# GAF domain protein (*Pseudomonas*) and a nanobody binder: what each substitution did

Target, GAF domain protein from *Pseudomonas*: MHQPVPPVQYTPPGLDWLELQAINEVEGLSNVLQLVLLLTGLKFAAIGKFNEENWVAYIVNDEMHLGLEPGSTIPNEVAICTKVMQEHTPLIMPRISDDPAYRSHPNVIKFGLQAYISMPIFLINGEFFGTLCATAPYPADVLGNEKTLDSMKLFSRLSGQLLSLNPAHLA

Starting binder, a nanobody (VHH): QVQLAESGGGLVQPGGSLRLSCSASGGNFDYMLLGWYRQAPGKQRELVASITEFLYDHTNYADSVKGRFTISRDNVEKRVYLEMNNLKPEDTAVYYCNAKENFKDYWGQGTQVTVSS

Predicted complex (target, then binder):
Amino acid sequence: MHQPVPPVQYTPPGLDWLELQAINEVEGLSNVLQLVLLLTGLKFAAIGKFNEENWVAYIVNDEMHLGLEPGSTIPNEVAICTKVMQEHTPLIMPRISDDPAYRSHPNVIKFGLQAYISMPIFLINGEFFGTLCATAPYPADVLGNEKTLDSMKLFSRLSGQLLSLNPAHLA
Amino acid sequence: QVQLAESGGGLVQPGGSLRLSCSASGGNFDYMLLGWYRQAPGKQRELVASITEFLYDHTNYADSVKGRFTISRDNVEKRVYLEMNNLKPEDTAVYYCNAKENFKDYWGQGTQVTVSS
């Protein structure tokens, strides 16, 4: 009589389970950012975590040379996406100059941003983690396209699933 | 410019049911935060229920209506609904449809709900 064998989780030699999960999380999130740039034609994408004082860059793909790296911080009062954190709804600006609230934003002016999108990221337990952001120094009418927005929503969902592989993010 | 129109309000007995409907035009309906607020005489406008299409927690309800009210949306018809069951006199208020797009609020004109006792 055969007893059921529990599923075996493969762990490569030289890595523990937590190290393997961290590698998979980072590779998956990096692929999400690359897909965002390929599909939108934007030049900067990042996933950042909000804490009480700052937006903290977690993964970055920076073709604009803005100088943000993993661990870089932006104070909440000057982050473009702070209201996404406060209200848990996206910010979608195919042409920033058309939005009176954001066209004079200090970081929009400082970096010459002309298009911006930020999606809230929720972990699989439903808790807010941060934002998937992307931007360009030119307008991007593609951000008004429904299929593009559906893709960004899916990328935000995938990001939350990948982040949830790291148990330190789950309460 | 987002425009909202409510319907379905009226007079109902305690324990009764109503379904409110709100049609939306303009904007990117699928990516709005949609909600119902209410304002009773002499009180401030308060959130009743909200719904978004983002991932894991699509709805939020005021504690006073949990289990009795249900918010839903129809992205094809561009409508948001509030199903109100087991109505109580304290639910008497003007109910307002709300939509948020890029953190700007848009409001309907309101529809009266009266629960008579």

Everything below is computed, not measured: the interfaces are model-generated, and the binding effects are predictions obtained by scoring them. Residues are numbered sequentially along each chain, not by an antibody scheme.

## Round 1: L33G

Taken alone, the L33G variant was predicted to bind about as tightly as the parent, here the starting design. Leu33 is in the binder's CDR1, where it packed against the target's Thr89. Gly33 has no side chain to do that, and no steady contact replaced it. Nearby, the binder's Tyr31 picked up the target's Pro90, and Leu55 picked up Lys153. Those gains may have offset the lost contact, which looks like a modest one in any case. The parent stayed as it was, with Leu33.

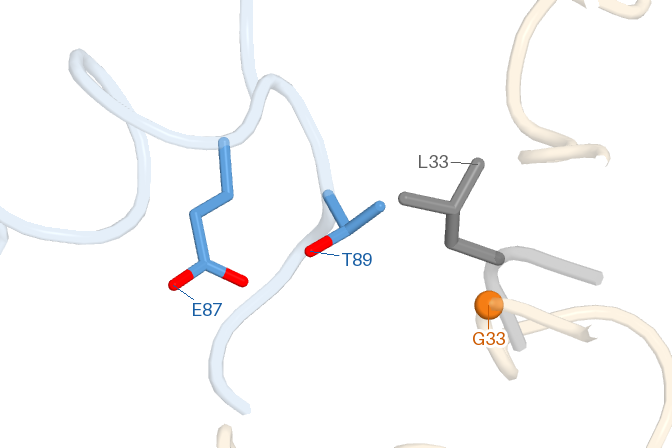
Close-up of L33G, with the old side chain in gray, the new one in orange, and target residues Glu87 and Thr89 in blue. Each close-up shows one of several predicted models, with close polar atoms joined by dashes; only those that persist from model to model count as bonds in the text.

## Round 2: N28R

N28R goes down as a stabilizing change for binding, by prediction, and a clear one. Residue 28 is also in CDR1. Asn28 had no steady contact with the target, while Arg28 packed against the target's Ile92. The binder's Tyr31 also gained contact with Pro90. Arginine is longer than asparagine and positively charged, and the acidic Glu146 of the target lies near this loop, so both reach and charge probably suit the spot. N28R was carried forward into the new parent.

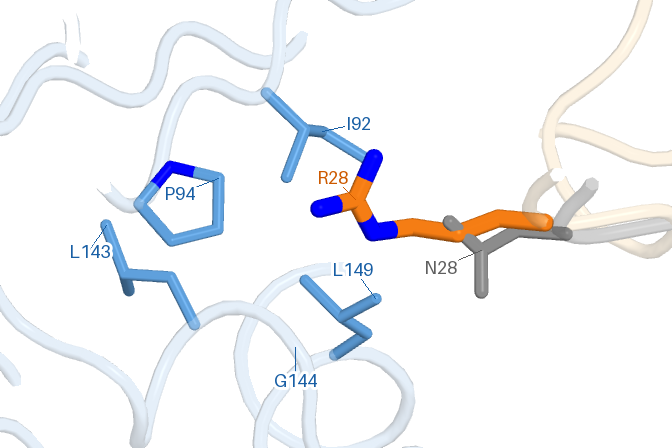
Close-up of N28R, with target residues Ile92, Pro94, Leu143, Gly144 and Leu149.

## Round 3: T52A

The complex between the target and the T52A binder was predicted to be no different in tightness from the parent's. Thr52, in CDR2, made only a marginal contact with the target's Thr89, and Ala52 made much the same one. Trimming a side chain that was doing so little would be expected to cost little, and that fits the result. The parent kept Thr52.

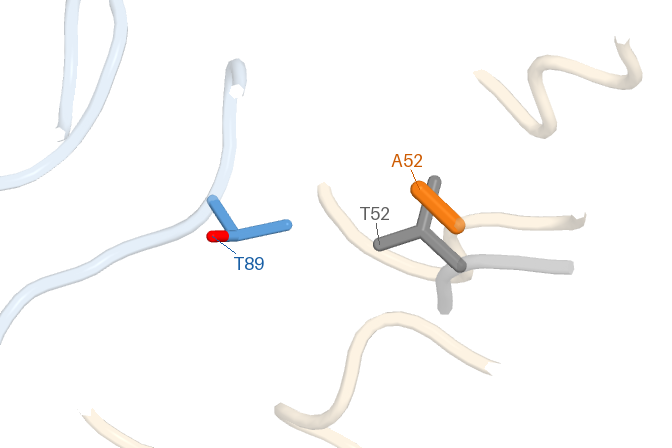
Close-up of T52A, with target residue Thr89.

## Round 4: Y56V

Once Y56V was adopted, the binder was predicted to hold the target more tightly, by a clear margin. Tyr56 sits in CDR2 and had been only grazing the target's Phe122 and Arg157. The smaller Val56 packed properly against Phe122 and Gly126.

Other contacts shifted too. The binder's Asp30, previously close to the like-charged Glu146, now formed a salt bridge with Lys153. Lys100 gained packing against Glu87, and Asn102 against Ile92. On the debit side, Arg28 left Ile92, and Tyr31 lost a hydrogen bond to the backbone of Asp150. A compact hydrophobic side chain probably suits the surface around Phe122 better than a large ring with a polar end. Y56V joined the parent.

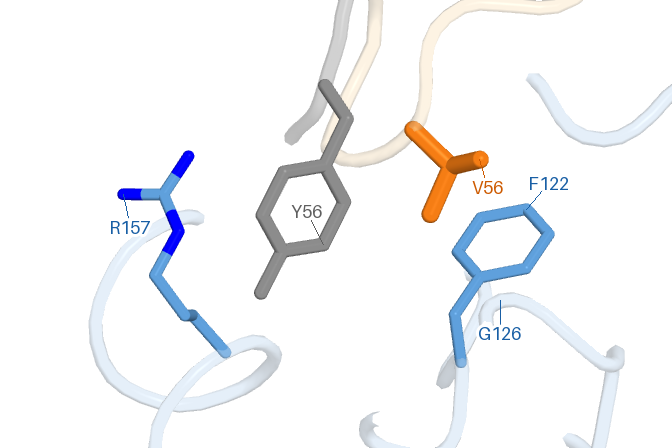
Close-up of Y56V, with target residues Phe122, Gly126 and Arg157.

## Round 5: R28S + K100M

Judged against the parent, the R28S and K100M pair was predicted to confer much weaker binding. In the parent, Arg28 (CDR1) packed against the target's Leu149, while Lys100 (CDR3) packed against Glu87 and formed a salt bridge with it. With both substitutions in place, the model no longer settled on a reliable arrangement, so there are no new contacts to interpret.

Both changes remove a positive charge, and methionine cannot replace the salt bridge to Glu87. That is a plausible cause, but the pair was tested together and the damage can't be divided between them. Neither was kept.

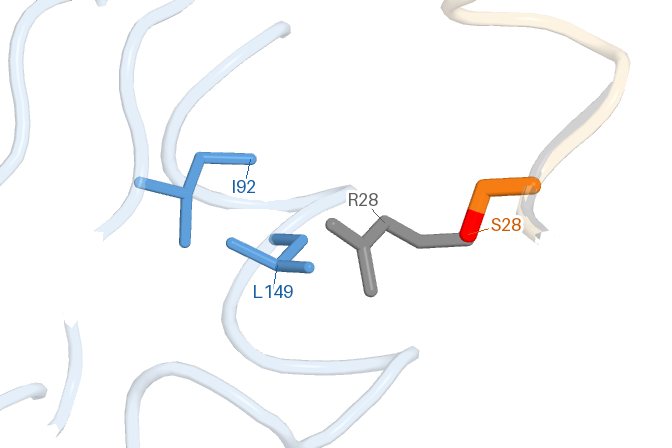
Close-up of R28S, with the variant laid onto the earlier design's pose and target residues Ile92 and Leu149 shown.

## Round 6: L33T + F54W + N102F

A note on this triple: with L33T, F54W and N102F in place, the binder plausibly binds the target far worse, going by the prediction. Leu33 had only marginal contact with the target's Glu87 and Thr89. Phe54, in CDR2, was far busier, packing against Pro90, Met119, Pro120 and Lys153. Asn102, in CDR3, packed against Ile92 and hydrogen-bonded to its backbone.

The variant again gave no trustworthy placement on the target. Phenylalanine cannot make the side-chain hydrogen bond that Asn102 made, which may have contributed, but three simultaneous changes leave the culprit open. All three were dropped.

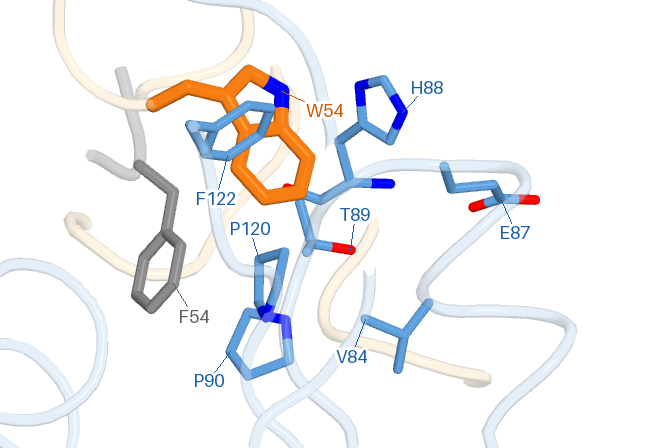
Close-up of F54W, with the variant laid onto the earlier design's pose and target residues Val84, Glu87, His88, Thr89, Pro90, Pro120 and Phe122 shown.

## Round 7: Y31F

On its own, Y31F was predicted to bind more tightly than the parent, and the gain was clear. Tyr31, in CDR1, packed against the target's Pro90, Ile92 and Leu149 and hydrogen-bonded to the backbone of Leu149. Phe31 gave up that hydrogen bond, kept all three packing contacts and added Met119.

The only chemical difference is a hydroxyl group. With so many hydrophobic neighbors, a purely nonpolar ring is probably the better match, even at the price of a hydrogen bond. Y31F was carried forward.

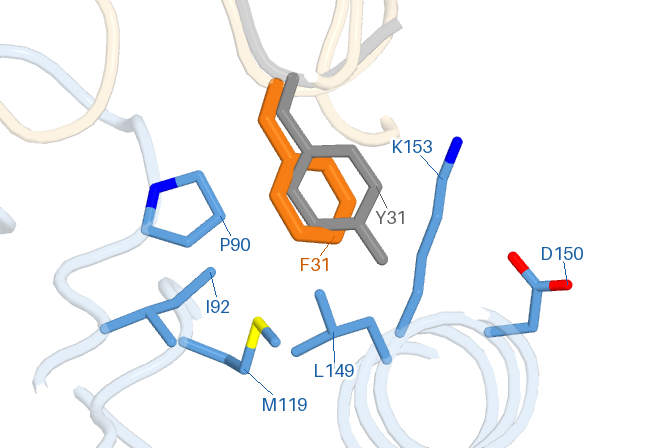
Close-up of Y31F, with target residues Pro90, Ile92, Met119, Leu149, Asp150 and Lys153.

## Round 8: R28Y

R28Y is logged as strongly destabilizing for binding, again by prediction. By this stage Arg28 packed against the target's Leu149, hydrogen-bonded to the backbone of Glu146 and formed a salt bridge with Asp150. Tyr28 still reached the area, packing against Glu146 and Leu149 and hydrogen-bonding to Asp150.

So contact was not lost, but charge was: tyrosine is neutral and can't form a salt bridge, which is the likeliest reason for the drop. In CDR3, Lys100 also lost its packing against Glu87, and Asn102 its packing against Ile92. The parent kept Arg28.

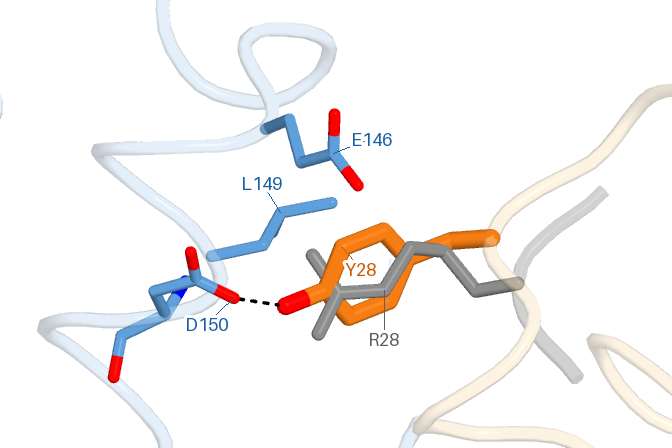
Close-up of R28Y, with target residues Glu146, Leu149 and Asp150.

## Round 9: T52Y

The complex formed with the T52Y binder was predicted to be looser than the parent's, clearly though not drastically. Thr52 had been brushing the target's Glu87 and Thr89. Tyr52 packed against His88 and Thr89 and added a hydrogen bond to the backbone of His88.

On paper that is more contact, so the contacts don't explain the loss. The bulk of tyrosine may carry a cost here that a contact list doesn't show. Thr52 stayed.

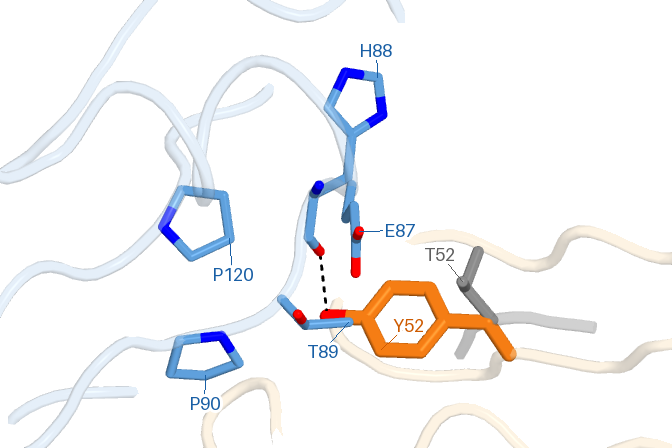
Close-up of T52Y, with target residues Glu87, His88, Thr89, Pro90 and Pro120.

## Round 10: F54V + K100R + F103R

With F54V, K100R and F103R adopted together, the binder was predicted to bind the target more loosely, by a clear margin. Phe54 exchanged its contacts with the target's Pro90, Met119, Pro120 and Lys153 for one with Phe122 as Val54. Arg100 kept the packing and salt bridge with Glu87 but came close to the like-charged Lys83.

Phe103, in CDR3, had packed against Lys83, Val84, Glu87, Pro90 and Leu91. Arg103 packed against Lys83, Leu91 and Tyr102 and formed a salt bridge with Asp99. The binder's Glu53 gained salt bridges with Lys153 and Arg157, while Leu55 lost Phe122, Lys153 and Ser156. New charge pairs apparently didn't make up for the lost hydrophobic packing, though the three changes can't be separated. The parent was unchanged.

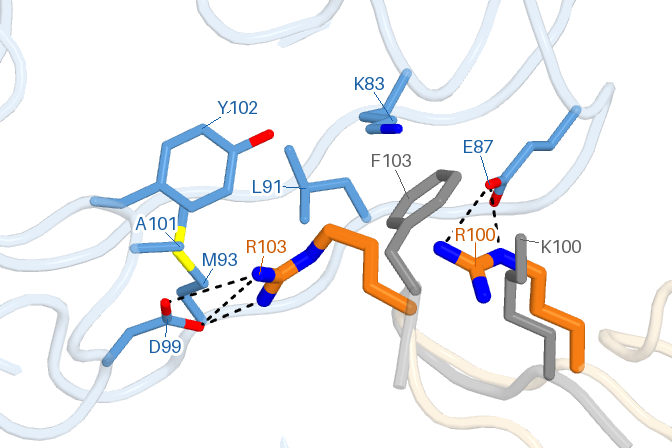
Close-up of F103R and K100R, with target residues Lys83, Glu87, Leu91, Met93, Asp99, Ala101 and Tyr102.

## Round 11: N102D

Judged against the parent, N102D was predicted to confer greatly diminished binding. Asn102 packed against the target's Ile92 and hydrogen-bonded to its backbone. Asp102 did neither. It formed a salt bridge with Lys153 instead, and the binder as a whole settled differently on the target.

The two side chains are nearly the same size, so the added negative charge is the obvious suspect for losing the Ile92 anchor. Asn102 was retained.

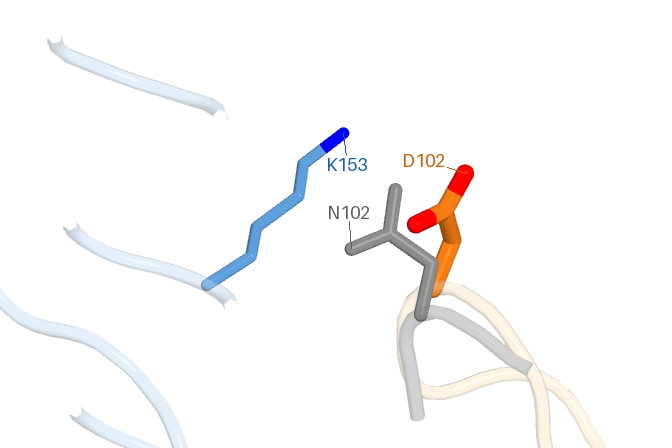
Close-up of N102D, with the old binder laid onto the new pose and target residue Lys153 shown.

## Round 12: N102H

A note on N102H: with it in place, the binder plausibly binds the target much worse, according to the prediction. His102 packed against the target's Leu91, but both of Asn102's interactions with Ile92 were gone. The binder's Lys100 also lost its salt bridge with Glu87.

Histidine is polar too, so polarity alone evidently isn't enough. Its larger ring probably doesn't fit where the smaller asparagine did. The parent again kept Asn102.

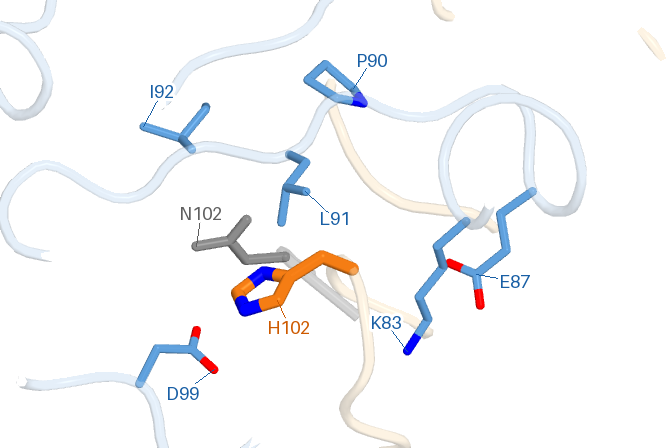
Close-up of N102H, with target residues Lys83, Glu87, Pro90, Leu91, Ile92 and Asp99.

## Round 13: F31Y + T52V + V56G

Taken as a set, F31Y, T52V and V56G were predicted to bind the target far less tightly than the parent. Tyr31 lost Met119 but regained polar contacts: hydrogen bonds to the backbones of Leu149 and Asp150, and one to Asp150 itself. Val52 packed against Thr89. Gly56 had no steady contact, where Val56 had packed against Phe122 and Gly126.

Elsewhere in the binder, Arg28 lost its salt bridge with Asp150, Asp30 lost its own with Lys153, and Asn102 moved from Ile92 to Leu91. Glycine has no side chain to cover Phe122, which probably hurt, but the set doesn't isolate it. None of the three was kept.

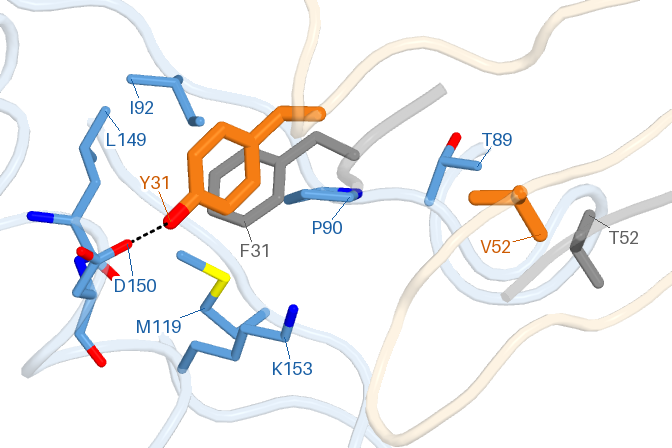
Close-up of F31Y and T52V, with target residues Thr89, Pro90, Ile92, Met119, Leu149, Asp150 and Lys153.

## Round 14: T52V + E53D + H58R

The entry for T52V, E53D and H58R, all in CDR2, reads as stabilizing for binding, a clear predicted gain. The contacts hardly moved. Val52 grazed the target's Glu87, His88 and Thr89, where Thr52 had grazed Glu87 and Thr89. Residue 53 had no steady contact as either Glu or Asp. His58 had none, and Arg58 only brushed His88.

Nothing there accounts for a clear improvement, and the three can't be ranked against each other. All three went into the new parent.

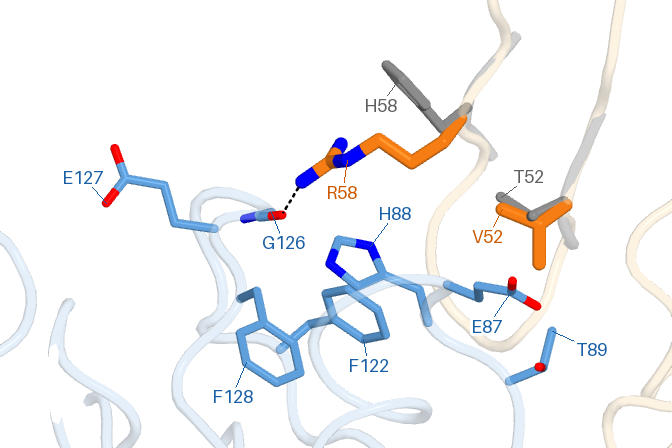
Close-up of H58R and T52V, with target residues Glu87, His88, Thr89, Phe122, Gly126, Glu127 and Phe128.

## Round 15: F31I

The complex between the target and the F31I binder was predicted to be much looser than the parent's. Phe31 packed against Pro90, Ile92, Met119 and Leu149, but Ile31 held only Pro90 and Leu149. The binder's Arg28 lost its hydrogen bond to the backbone of Glu146 and its salt bridge with Asp150, and Leu55 lost Ser156.

There were gains, with Phe54 reaching Leu149, Leu55 reaching Pro120 and Asn102 reaching Leu91, but they evidently didn't compensate. Isoleucine is hydrophobic too, so the missing piece is probably the breadth of the aromatic ring. Phe31 stayed.

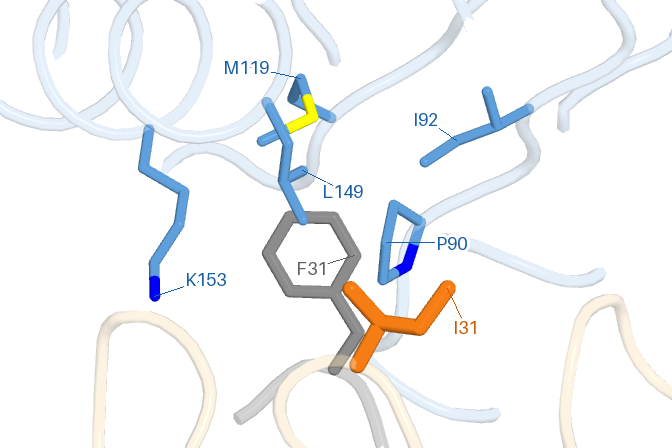
Close-up of F31I, with target residues Pro90, Ile92, Met119, Leu149 and Lys153.

## Round 16: F54I

Once F54I was adopted, the binder was predicted to bind the target much more loosely. Phe54 spanned Pro90, Met119, Pro120 and Lys153. Ile54 let go of all four and packed against Phe122 instead, while Val56 lost its own contact with Phe122.

Arg28's hydrogen bond to the backbone of Glu146 and Leu55's contact with Ser156 also went. Phe31 gained packing against Lys153, and Asp53 a salt bridge with it. As a single change, this points to the large aromatic ring as what the site needs, since a smaller hydrophobic side chain didn't cover the same ground. The parent kept Phe54.

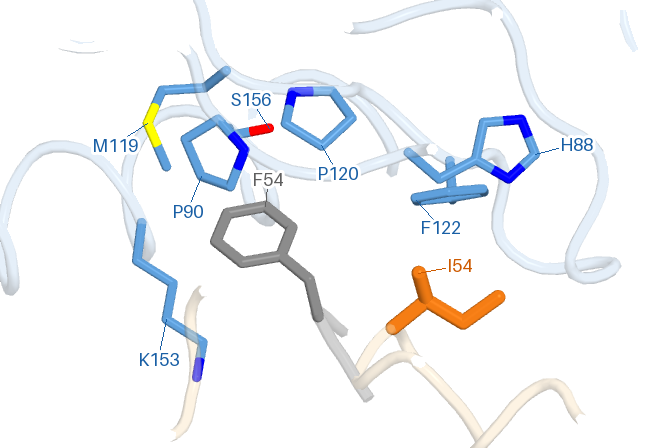
Close-up of F54I, with target residues His88, Pro90, Met119, Pro120, Phe122, Lys153 and Ser156.

## Round 17: D57K + K100R

Judged against the parent, D57K and K100R together were predicted to confer improved binding, by a clear margin. Residue 57, in CDR2, had no steady contact as either Asp or Lys. At 100, arginine kept the salt bridge with the target's Glu87 but not the packing against it. Arg28 gained packing against Glu146, and Val52 against His88.

Keeping a positive charge opposite Glu87 makes sense, but these small shifts don't clearly explain the gain, and the pair doesn't show which change mattered. Both were carried forward.

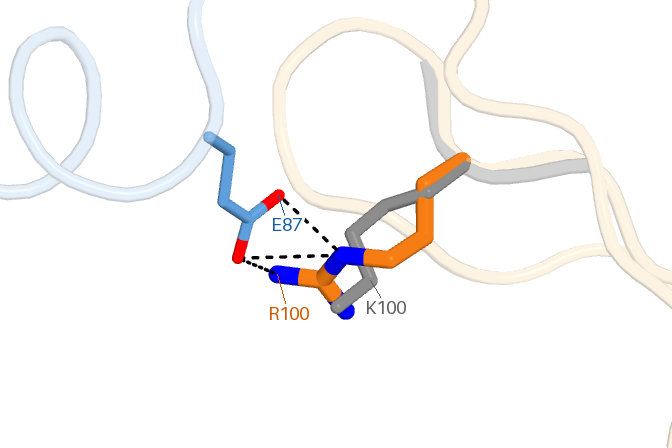
Close-up of K100R, with target residue Glu87.

## Where the design ended up

The Round 17 binder is the overall best, predicted to bind far better than the starting design. It carries N28R, Y31F, T52V, E53D, Y56V, D57K, H58R and K100R.

Final binder: QVQLAESGGGLVQPGGSLRLSCSASGGRFDFMLLGWYRQAPGKQRELVASIVDFLVKRTNYADSVKGRFTISRDNVEKRVYLEMNNLKPEDTAVYYCNARENFKDYWGQGTQVTVSS

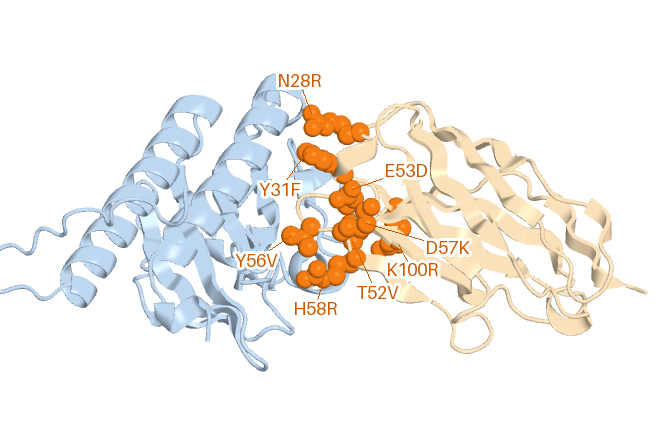
The whole final complex, with the target in pale blue, the binder in pale orange, and the side chains that differ from the start as orange spheres.

## What this target wants from a binder

The predictions favor aromatic rings at the hydrophobic center. Phe31 covers the target's Pro90, Ile92, Met119 and Leu149, and there Phe was favored over both Tyr and Ile. Phe54 covers Pro90, Met119, Pro120 and Lys153, and shrinking it to Ile was costly. Phe103 packs against the stretch from Lys83 to Leu91. Replacing it with Arg was tried only within a losing set, so the case for keeping it is softer.

At the edges, they favor positive charge facing acidic residues. Arg28 works beside Glu146 and Asp150, where neutral Tyr did much worse. Position 100 pairs with Glu87 as Lys or Arg, and losing that charge was tested only alongside R28S.

Asn102 looks hard to replace. It holds Ile92 by packing and a hydrogen bond, and both Asp and His lost that hold. Position 56 favors a small hydrophobic such as Val against Phe122. Tyr was worse, and Gly failed in a mixed set.

Some positions are more forgiving. L33G and T52A were both predicted neutral when tested, though Tyr at 52 was unfavorable. The gains that came with changes at 52, 53, 57 and 58 arrived in groups, so treat those residues as compatible with good predicted binding, not as proven contributors.

The main things to avoid are trading the central rings for smaller side chains, removing positive charge opposite the acidic patches, and assuming that more contacts mean a better binder: T52Y gained contacts and was still predicted to bind worse.